Q: What is the target?

A: It is a bacterial ABM domain-containing protein. The site spans several strands and the neighboring helices and loops, mixing aromatic, aliphatic and polar side chains.

Q: The target sequence is: MFIVANRIPVAVDWQDEFENRFRQRVGQIDQQAGFVSMQILKPVSEGAPYIVFTSWQDEAAFEAWVQSEGFKLSHQNPLPKEAFTGRPMIEKHQVVIST

The starting binder is a nanobody with this sequence: QVQLVESGGALVQPGGSLRLSCAASGFTVSDYNMRWYRQAPGKEREWVAAIGSSSGVITYEDSVKGRFTISRDDARNTVYLQMNSLKPEDTAVYYCAAIDYSLIYVFGSEDEYYHWGQGTQVTVSS

Backbone model:
Amino acid sequence: MFIVANRIPVAVDWQDEFENRFRQRVGQIDQQAGFVSMQILKPVSEGAPYIVFTSWQDEAAFEAWVQSEGFKLSHQNPLPKEAFTGRPMIEKHQVVIST
Amino acid sequence: QVQLVESGGALVQPGGSLRLSCAASGFTVSDYNMRWYRQAPGKEREWVAAIGSSSGVITYEDSVKGRFTISRDDARNTVYLQMNSLKPEDTAVYYCAAIDYSLIYVFGSEDEYYHWGQGTQVTVSS
């Protein structure tokens, strides 16, 4: 199982709109071959970013999603730059232990 | 600052071969989905090949599959496109691109997700 975690520092005034954007787009990624799950993690620690946490059957499934029309449509209307307090950072992981 | 510099474009005869290079600075090519695009005169820019981050999953546009090979040299921070059995319809400016997935939620257009090189001209004619 292949994990993509996008760490996104969202300004307090924009957090509700950020979350609403994902609620409106869940259906497109759900239809992608090899998609397992998506979780939007809200920070509970001061200064921590949101995490868009996605799970895929393998890395090839994630790369196919990035090239898809559904991906393009999901990312056409981003929030303005002032909604973010810093640069997002993407991390990729292979699950090696699962219980 | 992120920079991509393509090289290796030339005039070649049909059936010939070329190797394009894309030297990157300001980022590590293995952290990105690296792609080649091309734009023929009067046509829209079209995707040609991609090499995914980390494990390097490779994909090709159907018309180049079996003729073109994308590869990555992490030590030189460079991506290559080996083009064999070249045809006149392969004539185009070839662009290297890097997709920054982390910027997708920050910026609004495809141009802001992609870092682009200046392009290198490939001409296939007798």

How should I read the results?

A: All structures and binding outcomes here are computed, not measured. Each candidate is made from the best design so far, the incumbent, and compared with it. Numbering runs sequentially along each chain, not by an antibody scheme.

Q: What do Gly52Glu in CDR2 and Tyr113Asp in CDR3 do together?

A: The starting nanobody has no reliable pose, so the old residues' contacts are unknown. This candidate is predicted to bind more weakly. It adds two negative charges, but it too lacks a dependable pose, leaving the cause open.

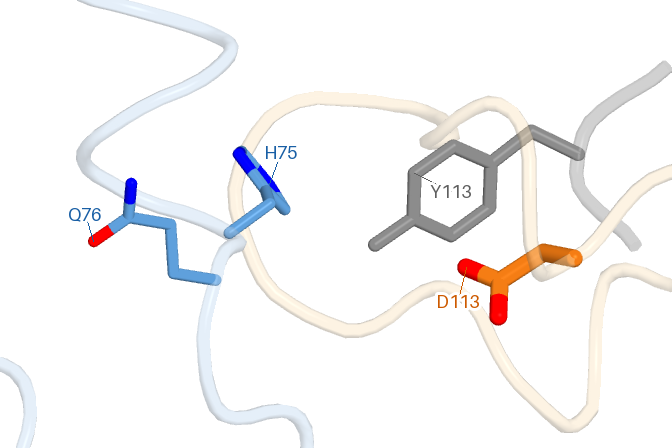
Tyr113Asp is shown with target His75 and Gln76, the old side chain in gray, the new in orange and target residues in blue. Only one of the repeated predictions is pictured each time, with dashes for its possible hydrogen bonds; only those that persist from model to model count as bonds in the text.

Q: What about Arg35Ser in CDR1?

A: Binder Arg35 has no assignable partners in the starting design. Predicted binding is about the same. Trading a long cation for a small hydroxyl leaves the pose uncertain, and the start remains the incumbent.

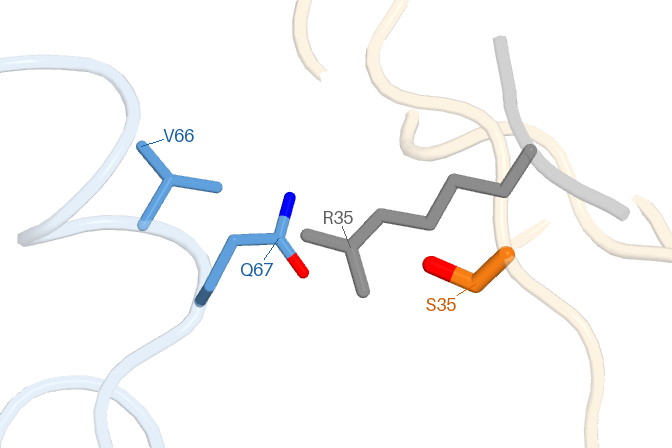
Arg35Ser is shown with target Val66 and Gln67.

Q: And Glu110Gln in CDR3?

A: What binder Glu110 touches is also unknown. Predicted binding hardly changes. Removing the charge while keeping the shape does not settle the pose, and the mutation is dropped.

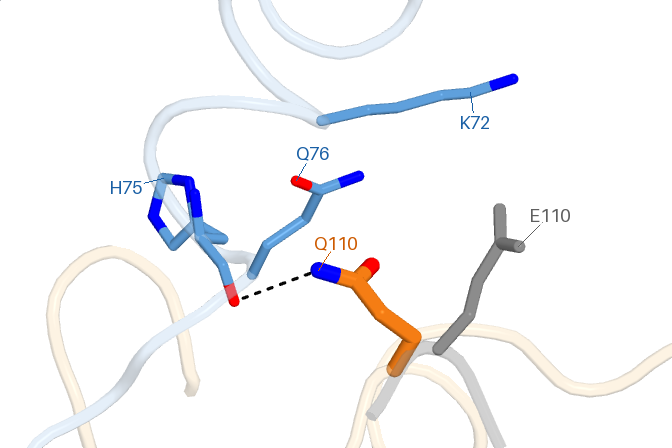
Glu110Gln is shown with target Lys72, His75 and Gln76.

Q: What happens with Tyr105Phe in CDR3?

A: Binder Tyr105 has no trustworthy contacts to compare. The candidate is predicted to bind more tightly and becomes the incumbent. A clear pose emerges, with Phe105 against target Asn6, Phe22, Val52, Thr54 and Trp65, and its backbone hydrogen-bonded to target His75. Only a hydroxyl is removed, so this largely nonpolar pocket probably suits the ring but penalizes burying that polar tip.

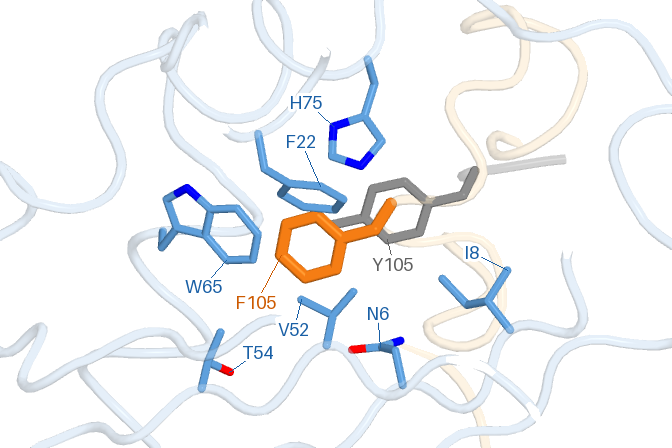
Tyr105Phe is shown with target Asn6, Phe22, Val52, Thr54, Trp65 and His75.

Q: How do Arg35Tyr and the CDR3 mutation Gly108Asp fare?

A: In the incumbent, Arg35 hydrogen-bonds to the backbone of target Val66 and rests on target Gln67, while Gly108 grazes target His75 and Pro78. Predicted binding is weaker, and the pose becomes uncertain. Losing the arginine's hydrogen bond or putting a charge at the interface could each be responsible.

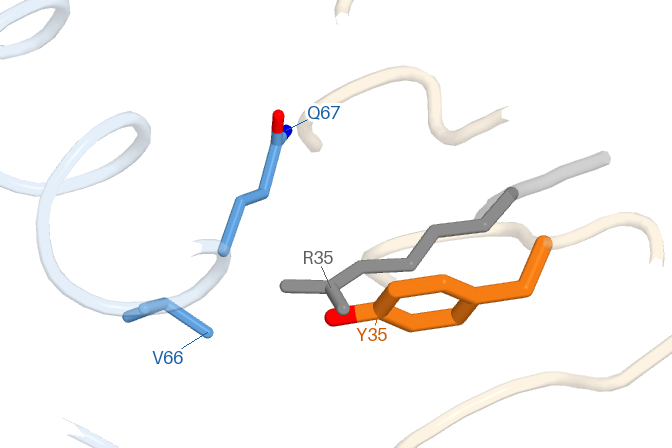
Arg35Tyr is shown with target Val66 and Gln67.

Q: What about Val57Leu in CDR2 with Phe105Met?

A: Binder Val57 lies against target Glu59 and Ala60, and Phe105 occupies the pocket by target Phe22 and Trp65. This pair is predicted to bind far more weakly, with no reliable placement. Flexible methionine may replace a flat ring poorly among aromatic neighbors, though the larger leucine could contribute.

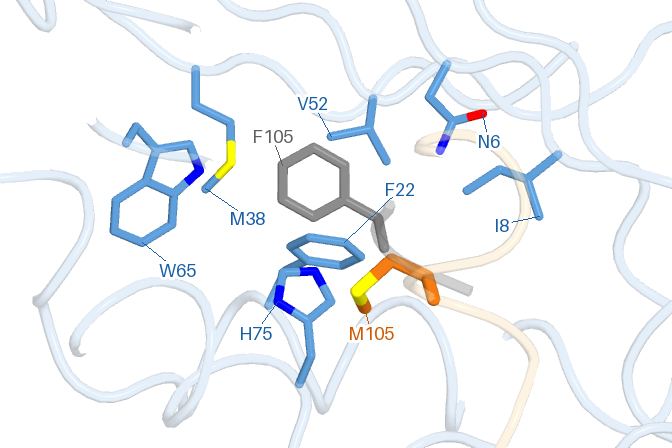
Phe105Met is shown with target Phe22, Met38, Val52 and Trp65.

Q: And Arg35Gln with Ile104Tyr in CDR3?

A: Binder Arg35 contacts target Val66 and Gln67, while Ile104 nestles among target Asn6, Phe62, Trp65 and Phe71. Weaker binding is predicted, and new contacts cannot be assigned. Tyrosine may crowd those rings, or glutamine may fall short of the backbone that arginine reaches.

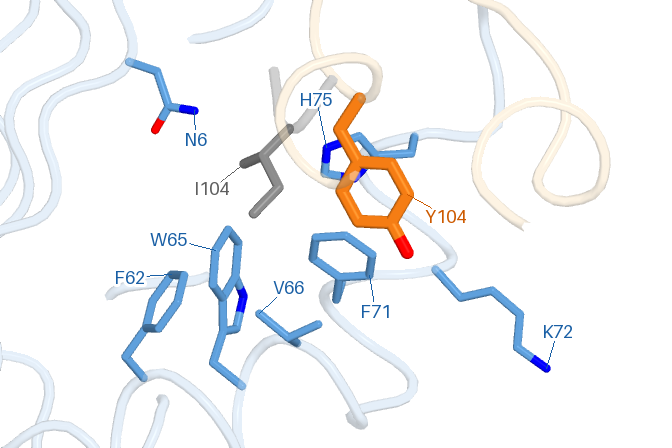
Ile104Tyr, laid onto the incumbent's pose, is shown with target Asn6, Phe62, Trp65 and Phe71.

Q: What does Asn33Arg in CDR1 do?

A: Binder Asn33 hydrogen-bonds to target Glu63. The candidate is predicted to bind more weakly. Arginine might seem a natural partner for glutamate, but no dependable pose results. Perhaps the longer side chain does not fit here.

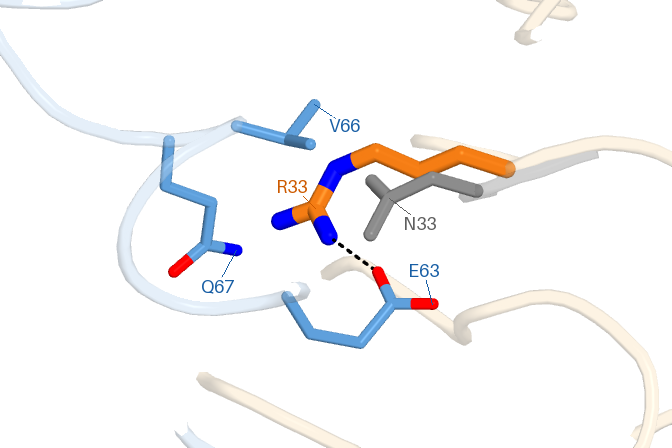
Asn33Arg is shown with target Glu63, Val66 and Gln67.

Q: How about Ser102Tyr and Val106Met, both in CDR3?

A: Binder Ser102 touches target Met89, and Val106 sits against target Phe84 and Pro88. Predicted binding is much weaker, and the pose is unresolved. Both replacements are larger, which suggests limited room along this stretch, but neither can be blamed alone.

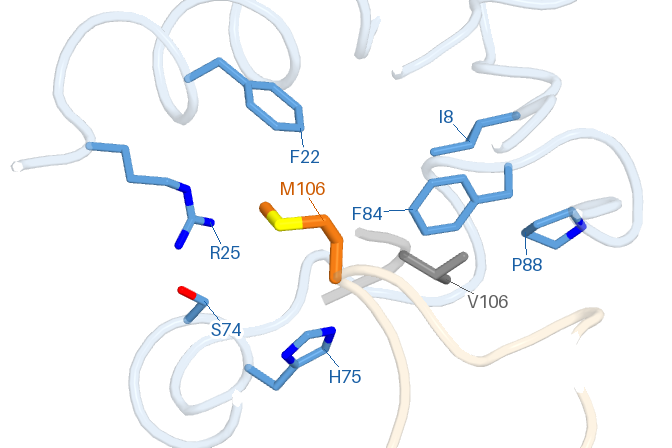
Val106Met is shown with target Ile8, Phe22, Phe84 and Pro88.

Q: What comes of Ile104Met with Ser109Met in the same loop?

A: Binder Ile104 meets the aromatic cluster around target Trp65, whereas Ser109 only brushes target Pro78. The pair is predicted to bind more weakly and cannot be placed with confidence. Methionine keeps position 104 nonpolar, so isoleucine's branched shape may matter, unless the cost lies at 109.

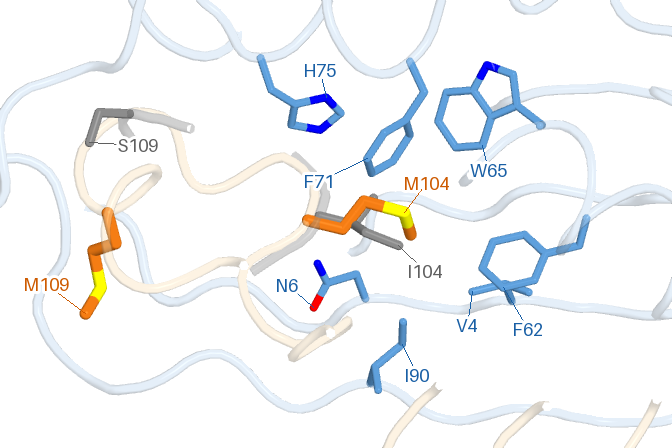
Ile104Met and Ser109Met are shown with target Asn6, Phe62, Trp65, Phe71 and His75.

Q: And Asn33Arg with Ser109Val?

A: Binder Asn33 bonds to target Glu63, and Ser109 skims target Pro78. Predicted binding is weaker, with no clear pose. Valine at 109 apparently does not offset the cost seen with arginine alone.

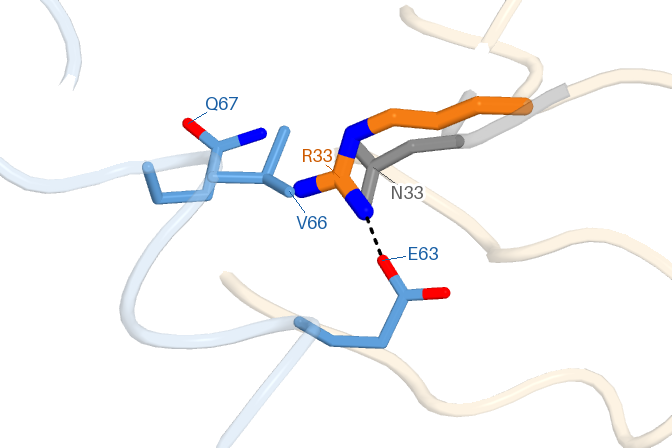
Asn33Arg is shown with target Glu63, Val66 and Gln67.

Q: What does Phe105Leu do?

A: Binder Phe105 fills the pocket lined by target Phe22, Val52 and Trp65. With leucine, the nanobody is predicted to bind far more weakly and loses its defined pose. This single mutation suggests that being nonpolar is not enough: the pocket probably needs the ring's size and flat face.

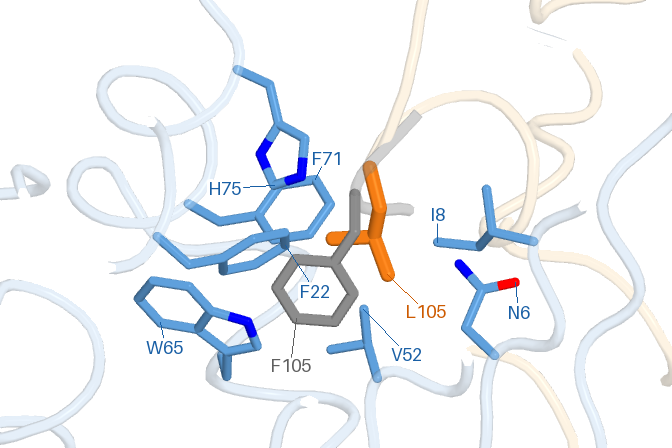
Phe105Leu is shown with target Asn6, Phe22, Val52 and Trp65.

Q: What about Thr59Leu in CDR2?

A: Binder Thr59 hydrogen-bonds to target Gln67. Predicted binding is essentially unchanged. Leucine instead leans on target Glu63 and Ala64, and binder Val57 gains contact with that glutamate. The new packing may balance the lost hydrogen bond. The incumbent still carries only Tyr105Phe.

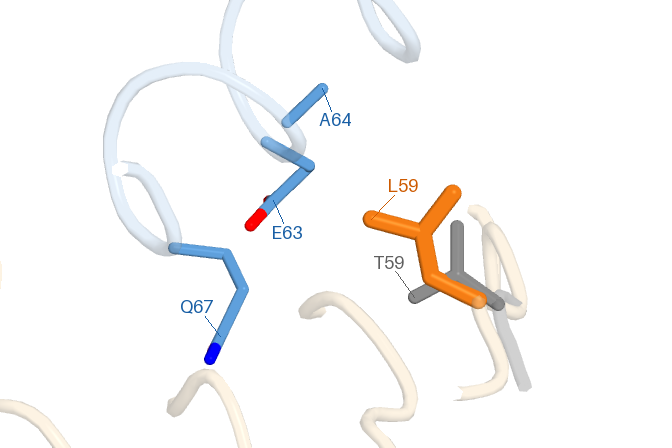
Thr59Leu is shown with target Glu63, Ala64 and Gln67.

Q: How does Ile104Thr fare?

A: Binder Ile104 is tucked against target Asn6, Phe62, Trp65 and Phe71. With threonine, predicted binding is weaker, and the pose is too uncertain to give contacts. Threonine branches at the same carbon as isoleucine but is shorter and carries a hydroxyl, so it probably covers the aromatic rings less well. Branching alone seems insufficient without nonpolar bulk.

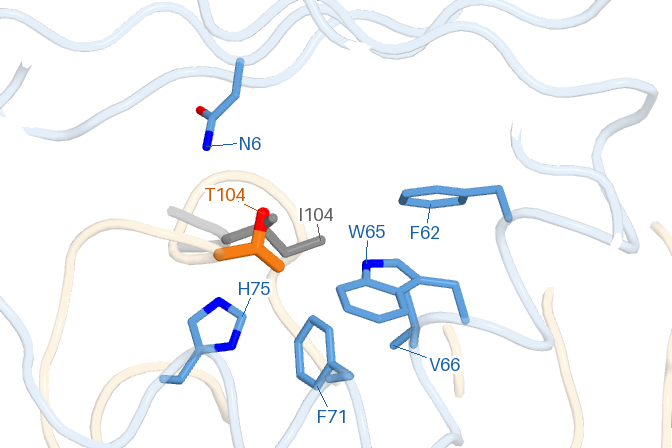
Ile104Thr is shown with target Asn6, Phe62, Trp65 and Phe71.

Q: And Asn33Arg with Ile99Leu in CDR3?

A: Binder Asn33 bonds to target Glu63, and Ile99 presses against target Val66. Predicted binding is stronger, so both mutations enter the incumbent. Arg33 forms a salt bridge with target Glu63, lies along Val66 and hydrogen-bonds to Gln67, while binder Leu99 only grazes target Val66. Elsewhere, binder Arg35 gains a hydrogen bond to target Gln67, binder Val57 and Ser102 reach target Glu63 and Ile90 respectively, and binder Tyr101 leaves target Val66.

Since Asn33Arg is unfavorable both alone and with Ser109Val, leucine's different branching plausibly makes room for the arginine. Ile99Leu is not tried alone, so its independent value is unknown.

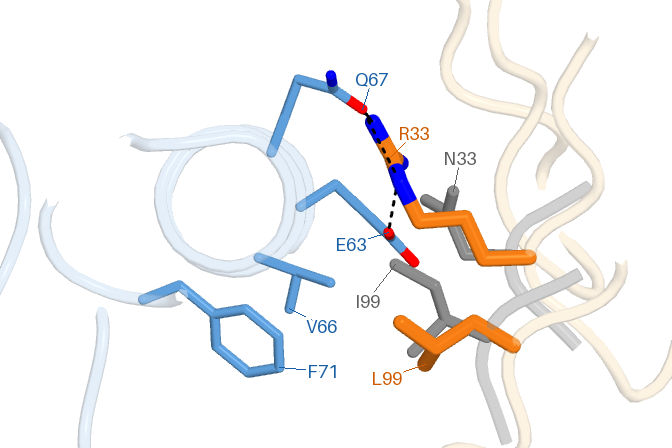
Asn33Arg and Ile99Leu are shown with target Glu63, Val66, Gln67 and Phe71.

Q: What about Gly108Leu with Tyr114Asp, both in CDR3?

A: Binder Gly108 makes only glancing contact with target His75 and Pro78, and binder Tyr114 has no consistent partner on the target. The candidate is predicted to bind far more tightly and takes over as the incumbent. Leu108 rests against target Lys81 and Phe84, while Asp114 makes no lasting contact. Binder Leu103 now reaches target Pro88, and the backbone of binder Ile104 hydrogen-bonds to target Asn6. Binder Tyr37 gains a hydrogen bond to target Gln67, as binder Arg35 loses its bonds to that residue and to the backbone of target Val66.

Leucine probably extends the nonpolar interface onto the phenyl ring and the lysine's hydrocarbon stem. The mutations arrive together, however, and Asp114 could help indirectly by changing how the loop sits.

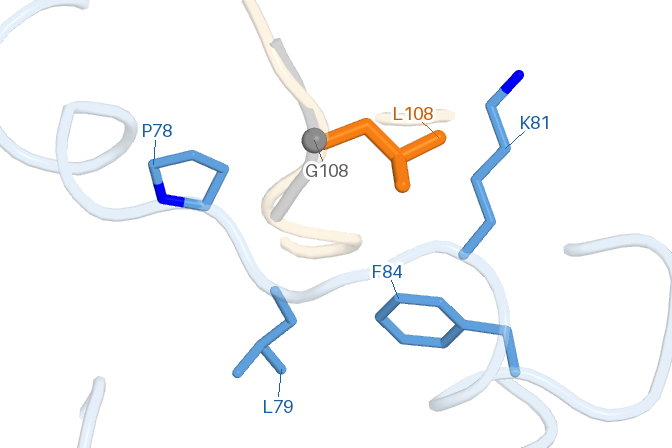
Gly108Leu is shown with target Pro78, Leu79, Lys81 and Phe84.

Q: What does Leu108Glu do?

A: Binder Leu108 lies against target Lys81 and Phe84. This candidate is predicted to bind more weakly, so leucine stays. Glu108 forms no salt bridge with that lysine and merely brushes target His75 and Pro78, while binder Phe107 shifts its packing from target Leu79 to Pro78. Despite the nearby positive charge, this patch seems to prefer a nonpolar partner.

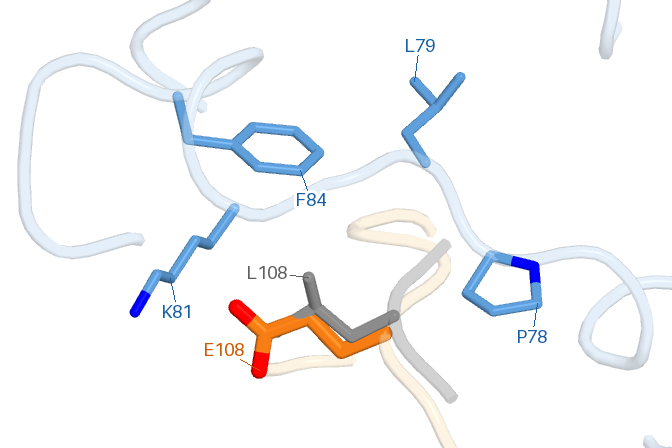
Leu108Glu is shown with target Pro78, Leu79, Lys81 and Phe84.

Q: Which design is best overall?

A: The one carrying Asn33Arg, Ile99Leu, Tyr105Phe, Gly108Leu and Tyr114Asp. It is predicted to bind far more tightly than the start, with a well-defined interface. Its sequence is: QVQLVESGGALVQPGGSLRLSCAASGFTVSDYRMRWYRQAPGKEREWVAAIGSSSGVITYEDSVKGRFTISRDDARNTVYLQMNSLKPEDTAVYYCAALDYSLIFVFLSEDEYDHWGQGTQVTVSS

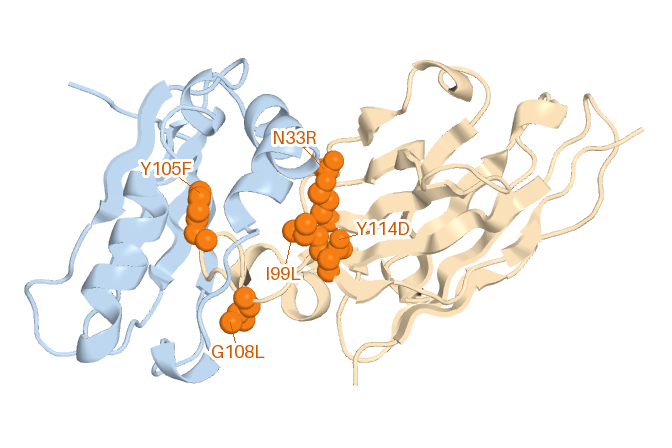
The whole final complex is shown with the target in pale blue, the binder in pale orange and the side chains that differ from the start as orange spheres.

Q: What does this target want from a binder?

A: The predictions favor a closely fitting nonpolar stretch of CDR3. Its anchor is phenylalanine at 105, in the pocket by target Phe22, Val52 and Trp65. Position 104 suits isoleucine against the target's aromatic cluster, and 108 suits leucine by target Lys81 and Phe84. Between them, binder Val106 meets target Phe84 and Pro88, and binder Phe107, never varied, covers target Phe18, Phe22 and Leu79.

Around this core, the predictions favor polar partners, notably arginine at 33 for target Glu63 and Gln67, though only when paired with leucine at 99. The modelled interface also has binder Tyr101 hydrogen-bonding to target Glu63 and binder Glu112 forming a salt bridge with target Lys81, neither probed by mutation.

They disfavor tyrosine or leucine at 105, threonine at 104 and a negative charge at 108. Methionine at 104, 105 or 106 and tyrosine at 102 or 104 also look best avoided, although that evidence comes only from paired mutations.